# Design review: a minibinder for a Carboxydocella DUF4911 protein

Target, a DUF4911 domain-containing protein from Carboxydocella: MAKRYRGQGGVSTVRPGGHPEEVFLKIKIAPGCIRYLKNILEGYEHLAFMVPLNGREGIVALHTTSSLKNNLIAVLENLPFPVVFLYD

Starting binder, 66 residues: HNPYISLADLKAMFRGYKRQFRRFERILREIDRSGDKSRAMMRFRRQVKAERRVLRRVIRITDRML

The predicted pose of the binder on its target:
Amino acid sequence: MAKRYRGQGGVSTVRPGGHPEEVFLKIKIAPGCIRYLKNILEGYEHLAFMVPLNGREGIVALHTTSSLKNNLIAVLENLPFPVVFLYD
Amino acid sequence: HNPYISLADLKAMFRGYKRQFRRFERILREIDRSGDKSRAMMRFRRQVKAERRVLRRVIRITDRML
């Protein structure tokens, strides 16, 4: 609740303990789709940088800037496979 | 270890991230050398610095995973 009130955008994000322009989204996808997502994101220069947090569970962090966060969400919502947004 | 992303994949990601970091550094040097202080260029510069900061974090995390 409090995290939303500083202009962080619509989806709750957890900053990685650093600068306020640093944001990340934690998502769950099918584990077999992790490489697919990696390849898709490489086609979007600088949109996000992926860290695979738990491959067996399909849990991935996507790091981006506050200004690109909404663009990243739009891309994720239009992927050809399901994406679950996780919150901390 | 992540069985759905190989160690080779993670190393390739790490190398790619370091290459992109060097590209951001080059872009910032080129902007600063240009002397262009326009609002549009300064906005672009600020965004590139933000992206570099995010990538620095990701590089540190990825390094620790290797």
């Amino acid at each position: 609740m409090a995290k939303r009130y500083r202009g962080q955008g619509g989806v709750s994000t957890v900053r990685p303990g650093g600068h306020p322009e640093e944001v990340f989204l934690k998502i769950k996808i099918a584990p077999g789709c992790i490489r697919y997502l990696k390849n898709i994101l490489e086609g979007y220069e600088h949109l996000a940088f992926m860290v695979p947090l738990n491959g067996r569970e399909g849990i991935v962090a996507l790091h981006t800037t506050s200004s690109l966060k909404n663009n990243l969400i739009a891309v994720l919502e239009n992927l050809p496979f399901p994406v679950v947004f996780l919150y901390d | 270890h992540n069985p759905y992303i190989s160690l080779a994949d993670l190393k390739a990601m790490f190398r790619g991230y370091k290459r992109q970091f060097r590209r951001f550094e080059r872009i910032l040097r080129e902007i600063d050398r240009s002397g262009d202080k326009s609002r549009a260029m300064m906005r672009f510069r600020r965004q590139v610095k933000a992206e570099r900061r995010v990538l620095r974090r990701v590089i540190r995390i990825t390094d620790r995973m290797l």

The site centres on target strand residues Phe49 to Pro52 and His63 to Thr65. Helical residues Ile34, Arg35 and Lys38 meet the binder's first helix, while His19, Glu21 and Glu22 meet its second. Every structure and outcome here is computed, and none is measured. Each round modifies the parent, the best design so far.

## Round 1: Ala50→Leu/Arg57→Lys

In the binder's second helix, Ala50 rests against target Glu21 and Thr65, while Arg57 touches Pro16 and forms a salt bridge with Glu22. Predicted binding holds steady, and the parent stays. Leu50 additionally reaches target His19, and Lys57 keeps the salt bridge but leaves Pro16. Preserving the positive charge may be what makes the pair tolerable.

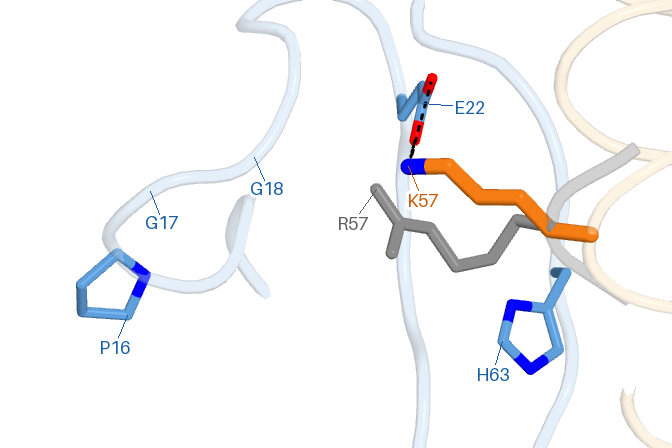
Arg57→Lys near target Pro16, Glu22 and His63, with the old side chain gray, the new one orange and target residues blue. Here and below, any dashes link polar atoms that lie close in one sampled model; the discussion ignores those that don't recur across predictions.

## Round 2: Asn2→Arg/Arg53→Glu

Binder Asn2, in the N-terminal loop, hydrogen-bonds to the backbone of target Gly55, and Arg53, in the second helix, lies against His19 and Glu22. According to the structural model, the pair sharply decreases binding. No reliable complex emerges. A carboxylate at 53 could be repelled by target Glu21 and Glu22, though neither substitution is tested alone.

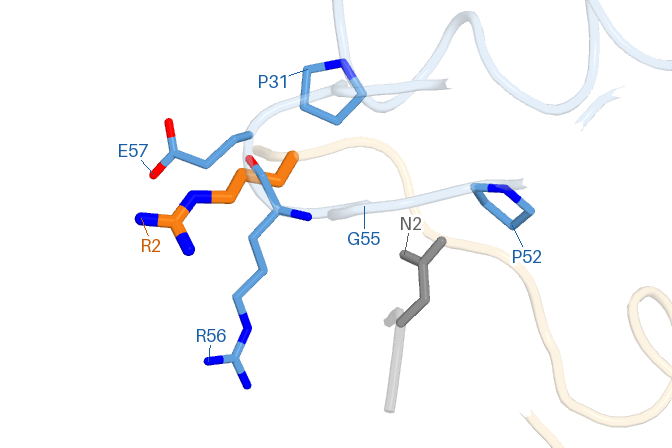
Asn2→Arg, overlaid on the parent's pose, near target Gly55 and Arg56.

## Round 3: Pro3→Glu/Gln47→Met

Binder Pro3, in the same loop, only grazes target Arg56. Gln47, in the second helix, hydrogen-bonds to Thr65 and Ser67. These substitutions greatly reduce predicted affinity, and the binder's placement becomes uncertain. Methionine cannot reproduce the amide's hydrogen bonds, but losing proline's rigidity could also contribute.

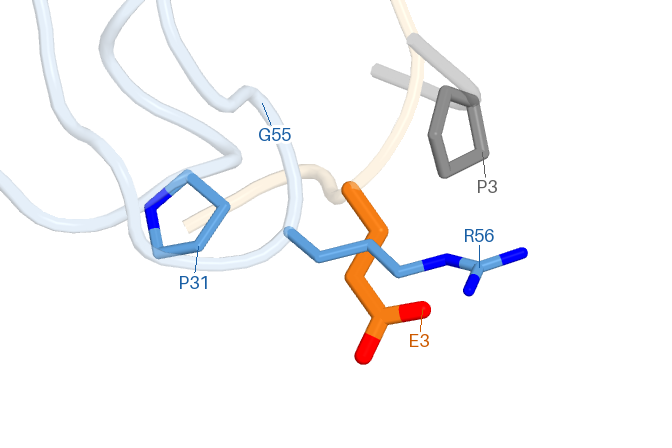
Pro3→Glu, overlaid on the parent's pose, near target Pro31, Gly55 and Arg56.

## Round 4: Leu10→Phe

Leu10, in the binder's first helix, sits against target Pro52. What phenylalanine does to modelled binding is weaken it severely, leaving no trustworthy pose. Both side chains are hydrophobic, so the likely problem is shape: a rigid ring may not fit where leucine does.

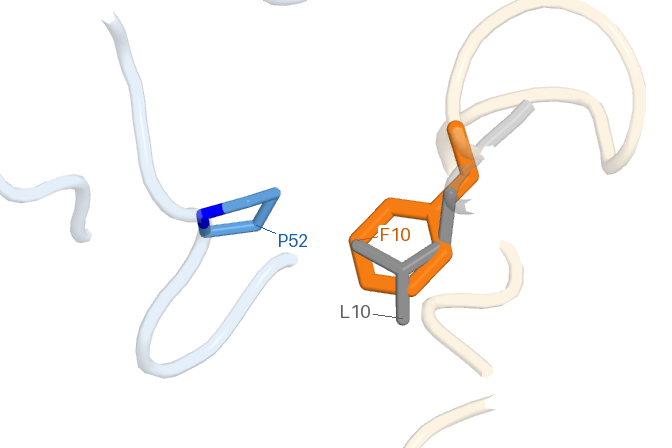
Leu10→Phe beside target Pro52.

## Round 5: Thr62→Ile

Thr62, in the binder's second helix, has no lasting contact with the target. Predicted binding improves, and Ile62 is carried forward. It packs against target Val51, while binder Met65 gives up its contact there. Isoleucine keeps threonine's branched shape without the hydroxyl, which plausibly suits this nonpolar patch.

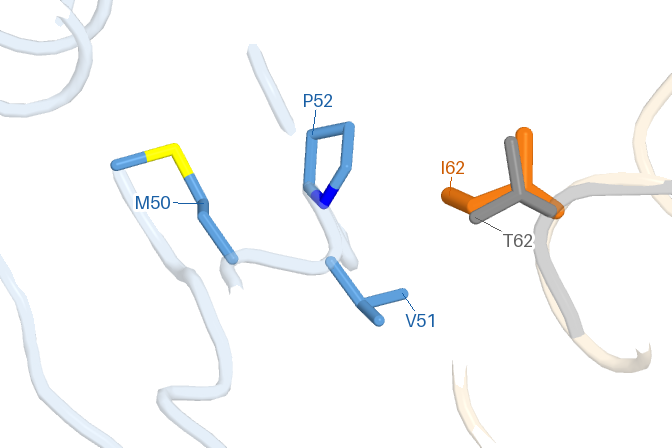
Thr62→Ile near target Met50, Val51 and Pro52.

## Round 6: Gln47→Val

Binder Gln47, the hydrogen-bonding partner of target Thr65 and Ser67, now changes alone. According to the model, valine decreases binding by a wide margin. Val47 makes no persistent target contact, and distant binder Tyr4 loses touch with Gly32. Methionine and valine both lack the amide, suggesting that this position needs polar reach.

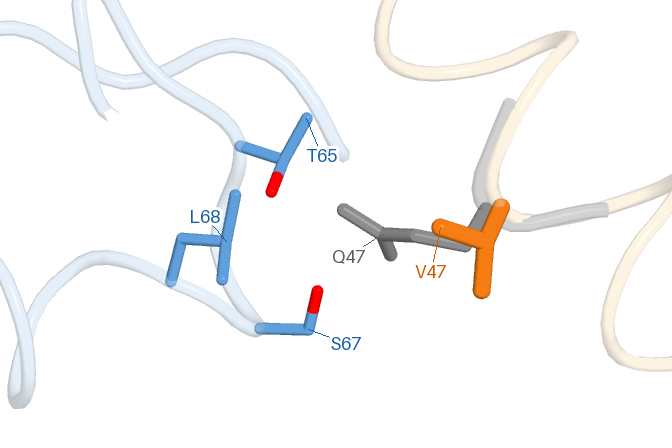
Gln47→Val near target Thr65, Ser67 and Leu68.

## Round 7: Val54→Pro/Ile62→Ser

In the binder's second helix, Val54 nestles among target Glu22, His63, Thr64 and Thr65, and Ile62 covers Val51. The pair strongly reduces predicted affinity, and no dependable arrangement is found. Proline could disrupt the helix, and serine removes nonpolar bulk, so either could be responsible.

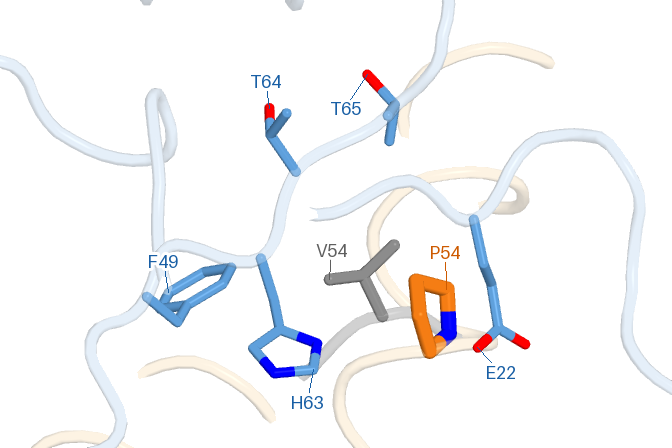
Val54→Pro, overlaid on the parent's pose, near target Glu22, His63, Thr64 and Thr65.

## Round 8: Tyr17→Leu/Ile62→Val

Tyr17, in the binder's first helix, lies against target Phe49 and hydrogen-bonds to the Met50 backbone. Binder Ile62 touches Val51. The computed effect is much weaker binding, with no settled pose. Leucine offers neither ring nor hydroxyl, although shortening residue 62 may share the blame.

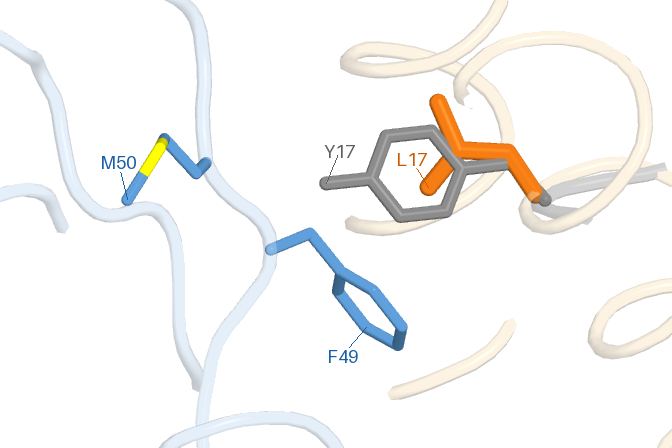
Tyr17→Leu, overlaid on the parent's pose, beside target Phe49 and Met50.

## Round 9: Tyr17→Ile

Binder Tyr17, which engages target Phe49 and Met50, is the only residue changed here. Predicted binding worsens drastically, and the complex is again poorly defined. This isolates position 17, where a hydrophobic side chain alone appears insufficient.

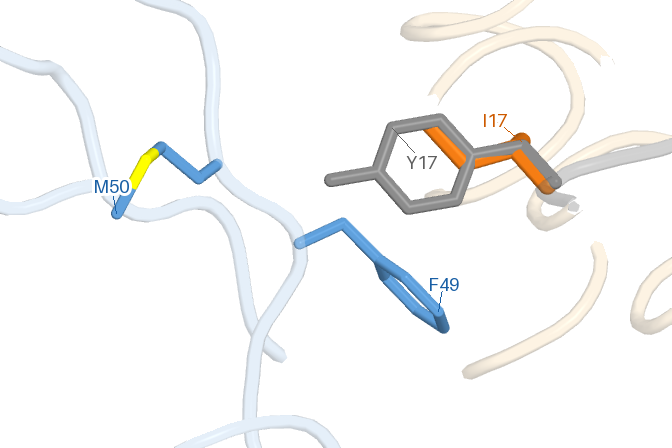
Tyr17→Ile, overlaid on the parent's pose, beside target Phe49 and Met50.

## Round 10: Tyr17→Glu/Gln20→Tyr

Tyr17 is replaced together with Gln20, one turn along the binder helix, which both packs against and hydrogen-bonds to target His46. The model predicts a steep decrease in binding and cannot place the binder reliably. Glutamate would put a charge against target Phe49 and cannot normally donate a hydrogen bond. The effect of Tyr20 cannot be separated from this.

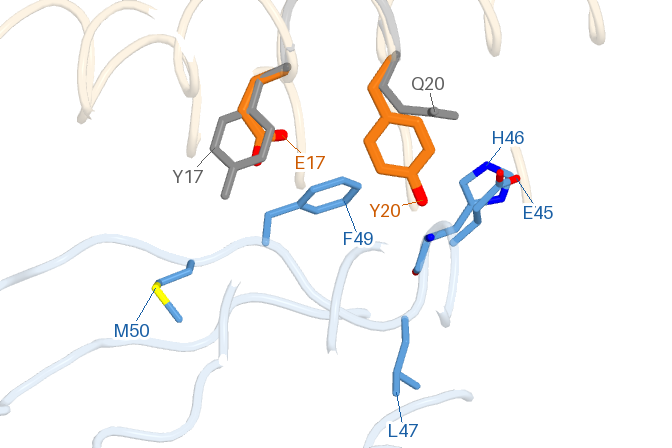
Tyr17→Glu/Gln20→Tyr, overlaid on the parent's pose, near target His46, Phe49 and Met50.

## Round 11: Val54→Asn

Binder Val54 fills the space bounded by target Glu22 and His63 to Thr65. The substitution greatly reduces expected affinity, yielding no convincing complex. Those neighbours are polar, yet valine probably fits against their carbon atoms, where an amide would shed water without finding good partners. Like proline, asparagine also suits a helix poorly.

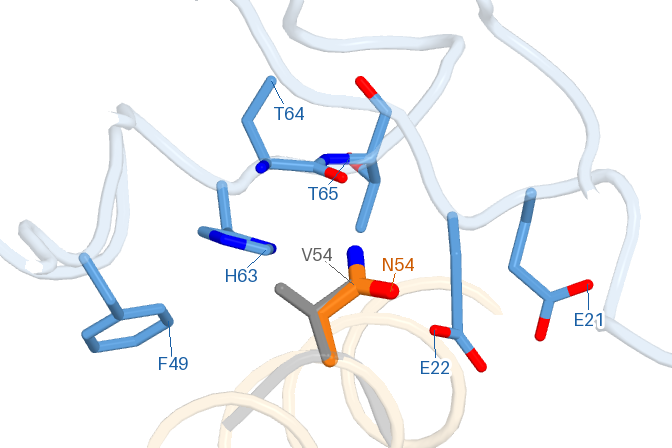
Val54→Asn, overlaid on the parent's pose, near target Glu22, Phe49, His63 and Thr65.

## Round 12: Phe14→His

Phe14, in the binder's first helix, makes no regular contact with the target. What histidine does to predicted binding is strengthen it, and His14 joins Ile62 in the parent. It makes no regular contact either, and binder Arg53 loses a hydrogen bond to target His19. The contacts do not explain the gain.

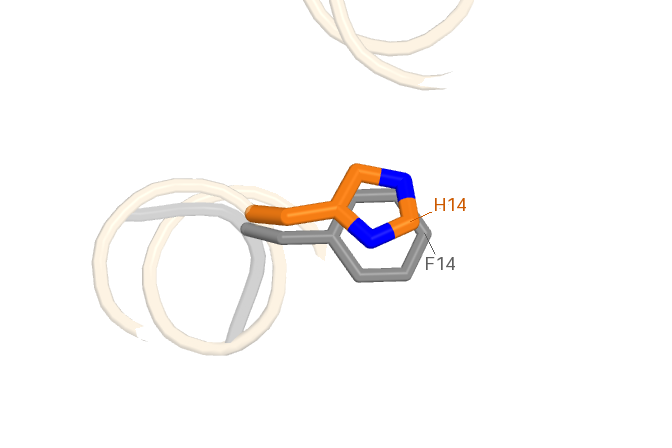
Phe14→His, with no target residue close enough to draw.

## Round 13: Tyr17→His

In the new parent, binder Tyr17 still packs against target Phe49 and bonds to the Met50 backbone. Modelled binding worsens greatly, with no credible pose. Histidine is aromatic and can hydrogen-bond, but it is shorter. Taken with leucine, isoleucine and glutamate, this suggests that the site needs a ring and a donor at tyrosine's full reach.

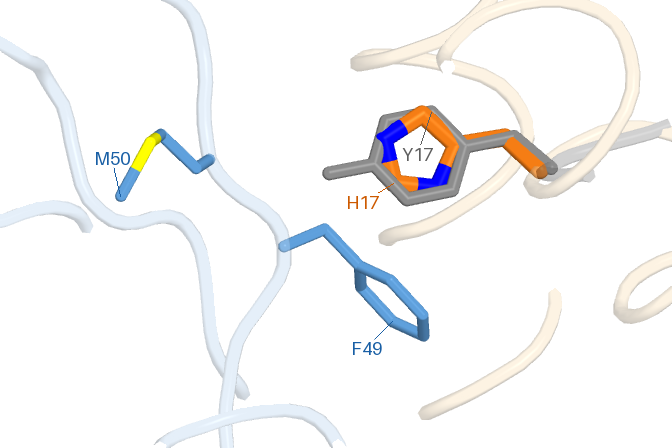
Tyr17→His, overlaid on the parent's pose, beside target Phe49 and Met50.

## Round 14: Glu51→Leu/Met65→Glu

In the binder's second helix, Glu51 touches target Thr65 and Met65 touches Pro52. According to the prediction, the pair decreases binding substantially. Leu51 keeps Thr65 and adds His46, but Glu65 falls out of contact. Binder Leu10 also loses Pro52, and Gln47 loses its hydrogen bonds. A charge beside the nonpolar patch is a plausible cause, as is leucine disturbing nearby Gln47.

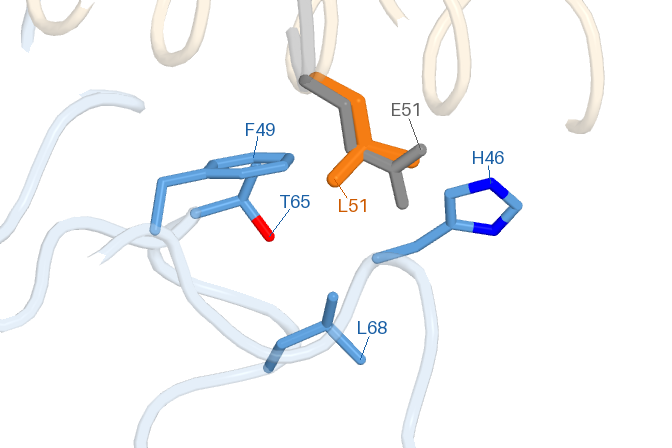
Glu51→Leu near target His46, Phe49, Thr65 and Leu68.

## Round 15: Asn2→Pro/Glu51→Gln

By now binder Asn2 has no consistent target contact, while Glu51 still touches target Thr65. The pair enhances predicted affinity, and both substitutions are kept. Gln51 hydrogen-bonds to the backbone of target Glu45 and His46 and packs against Leu68, while Pro2 makes no lasting contact. Unlike a carboxylate, an amide can donate to backbone carbonyls. That is an attractive explanation, but proline may also help by stiffening the loop.

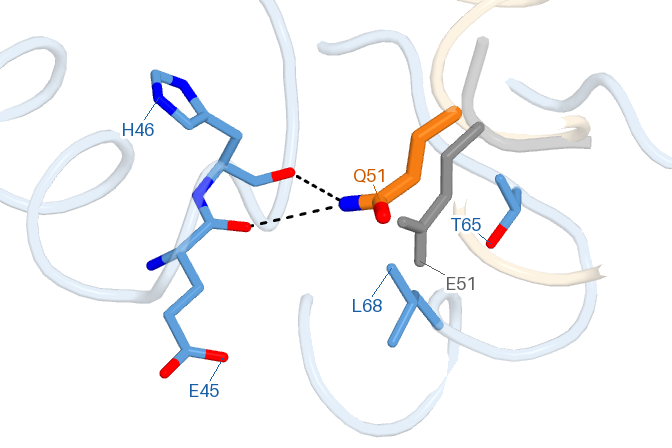
Glu51→Gln near target Glu45, His46, Thr65 and Leu68.

## Round 16: Glu30→Asp

Glu30, in the binder's first helix, has no sustained contact with the target. Aspartate leaves computed binding about as it is, so Glu30 stays. Asp30 is likewise off the interface and keeps the charge, which probably explains the indifference.

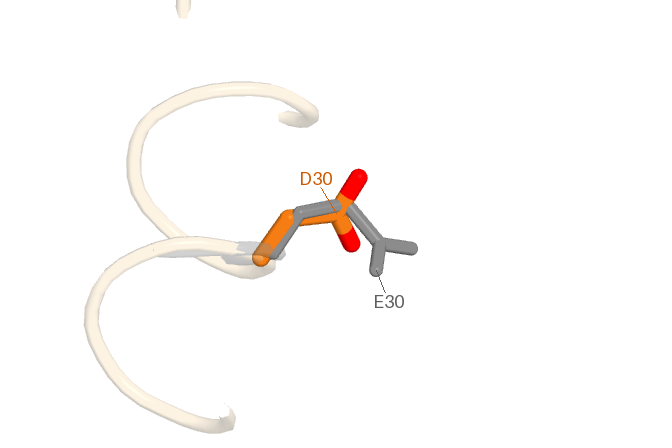
Glu30→Asp, with no target residue near enough to show.

## The final design

The best design comes from round 15 and carries Asn2→Pro/Phe14→His/Glu51→Gln/Thr62→Ile. It is predicted to bind far better than the starting binder, with a confidently modelled interface.

Final sequence: HPPYISLADLKAMHRGYKRQFRRFERILREIDRSGDKSRAMMRFRRQVKAQRRVLRRVIRIIDRML

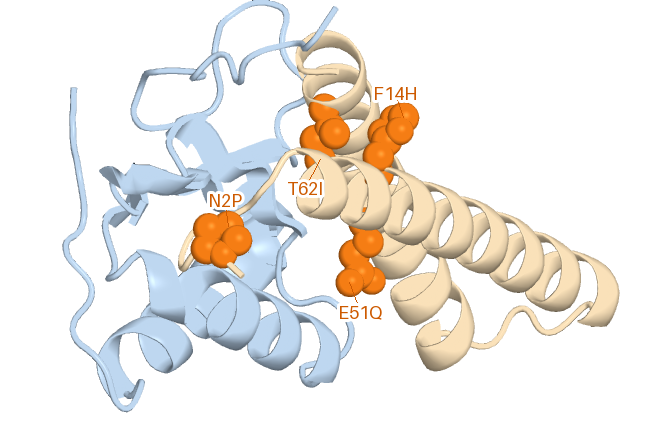
The final complex, with the target pale blue, the binder pale orange and side chains that differ from the start as orange spheres.

## What this target wants

The predictions favor a closely fitted nonpolar core over target Phe49 to Pro52, supplied by binder Ile5, Leu10, Met13, Phe24, Leu55, Val58, Ile61 and Met65. Of these, only Leu10 is tested alone, and it does not tolerate phenylalanine. Position 17 favors tyrosine, for its ring against target Phe49 and its bond to the Met50 backbone, and position 54 favors compact, nonpolar valine against His63 to Thr65. Isoleucine outperforms threonine at 62, although its contact with target Val51 does not persist in the final model.

Around that core, the models favor glutamines: binder Gln20 bonding to target His46, Gln51 to the Glu45 and His46 backbone, and Gln47 facing Thr65 and Ser67. Evidence for the first two comes only from paired substitutions, and Gln47's bonds are absent from the final model. Charges are complementary, with binder Arg53 pairing with target Glu21, Arg57 with Glu22, and Asp9 with Arg35. Away from the interface, His14 is favored for reasons that remain unclear.

The predictions argue against replacing binder Tyr17 with shorter side chains, or placing phenylalanine at 10, valine at 47 or asparagine at 54. Proline at 54, serine at 62 and glutamate at 53 or 65 are also suspect, though each is tested only alongside another substitution.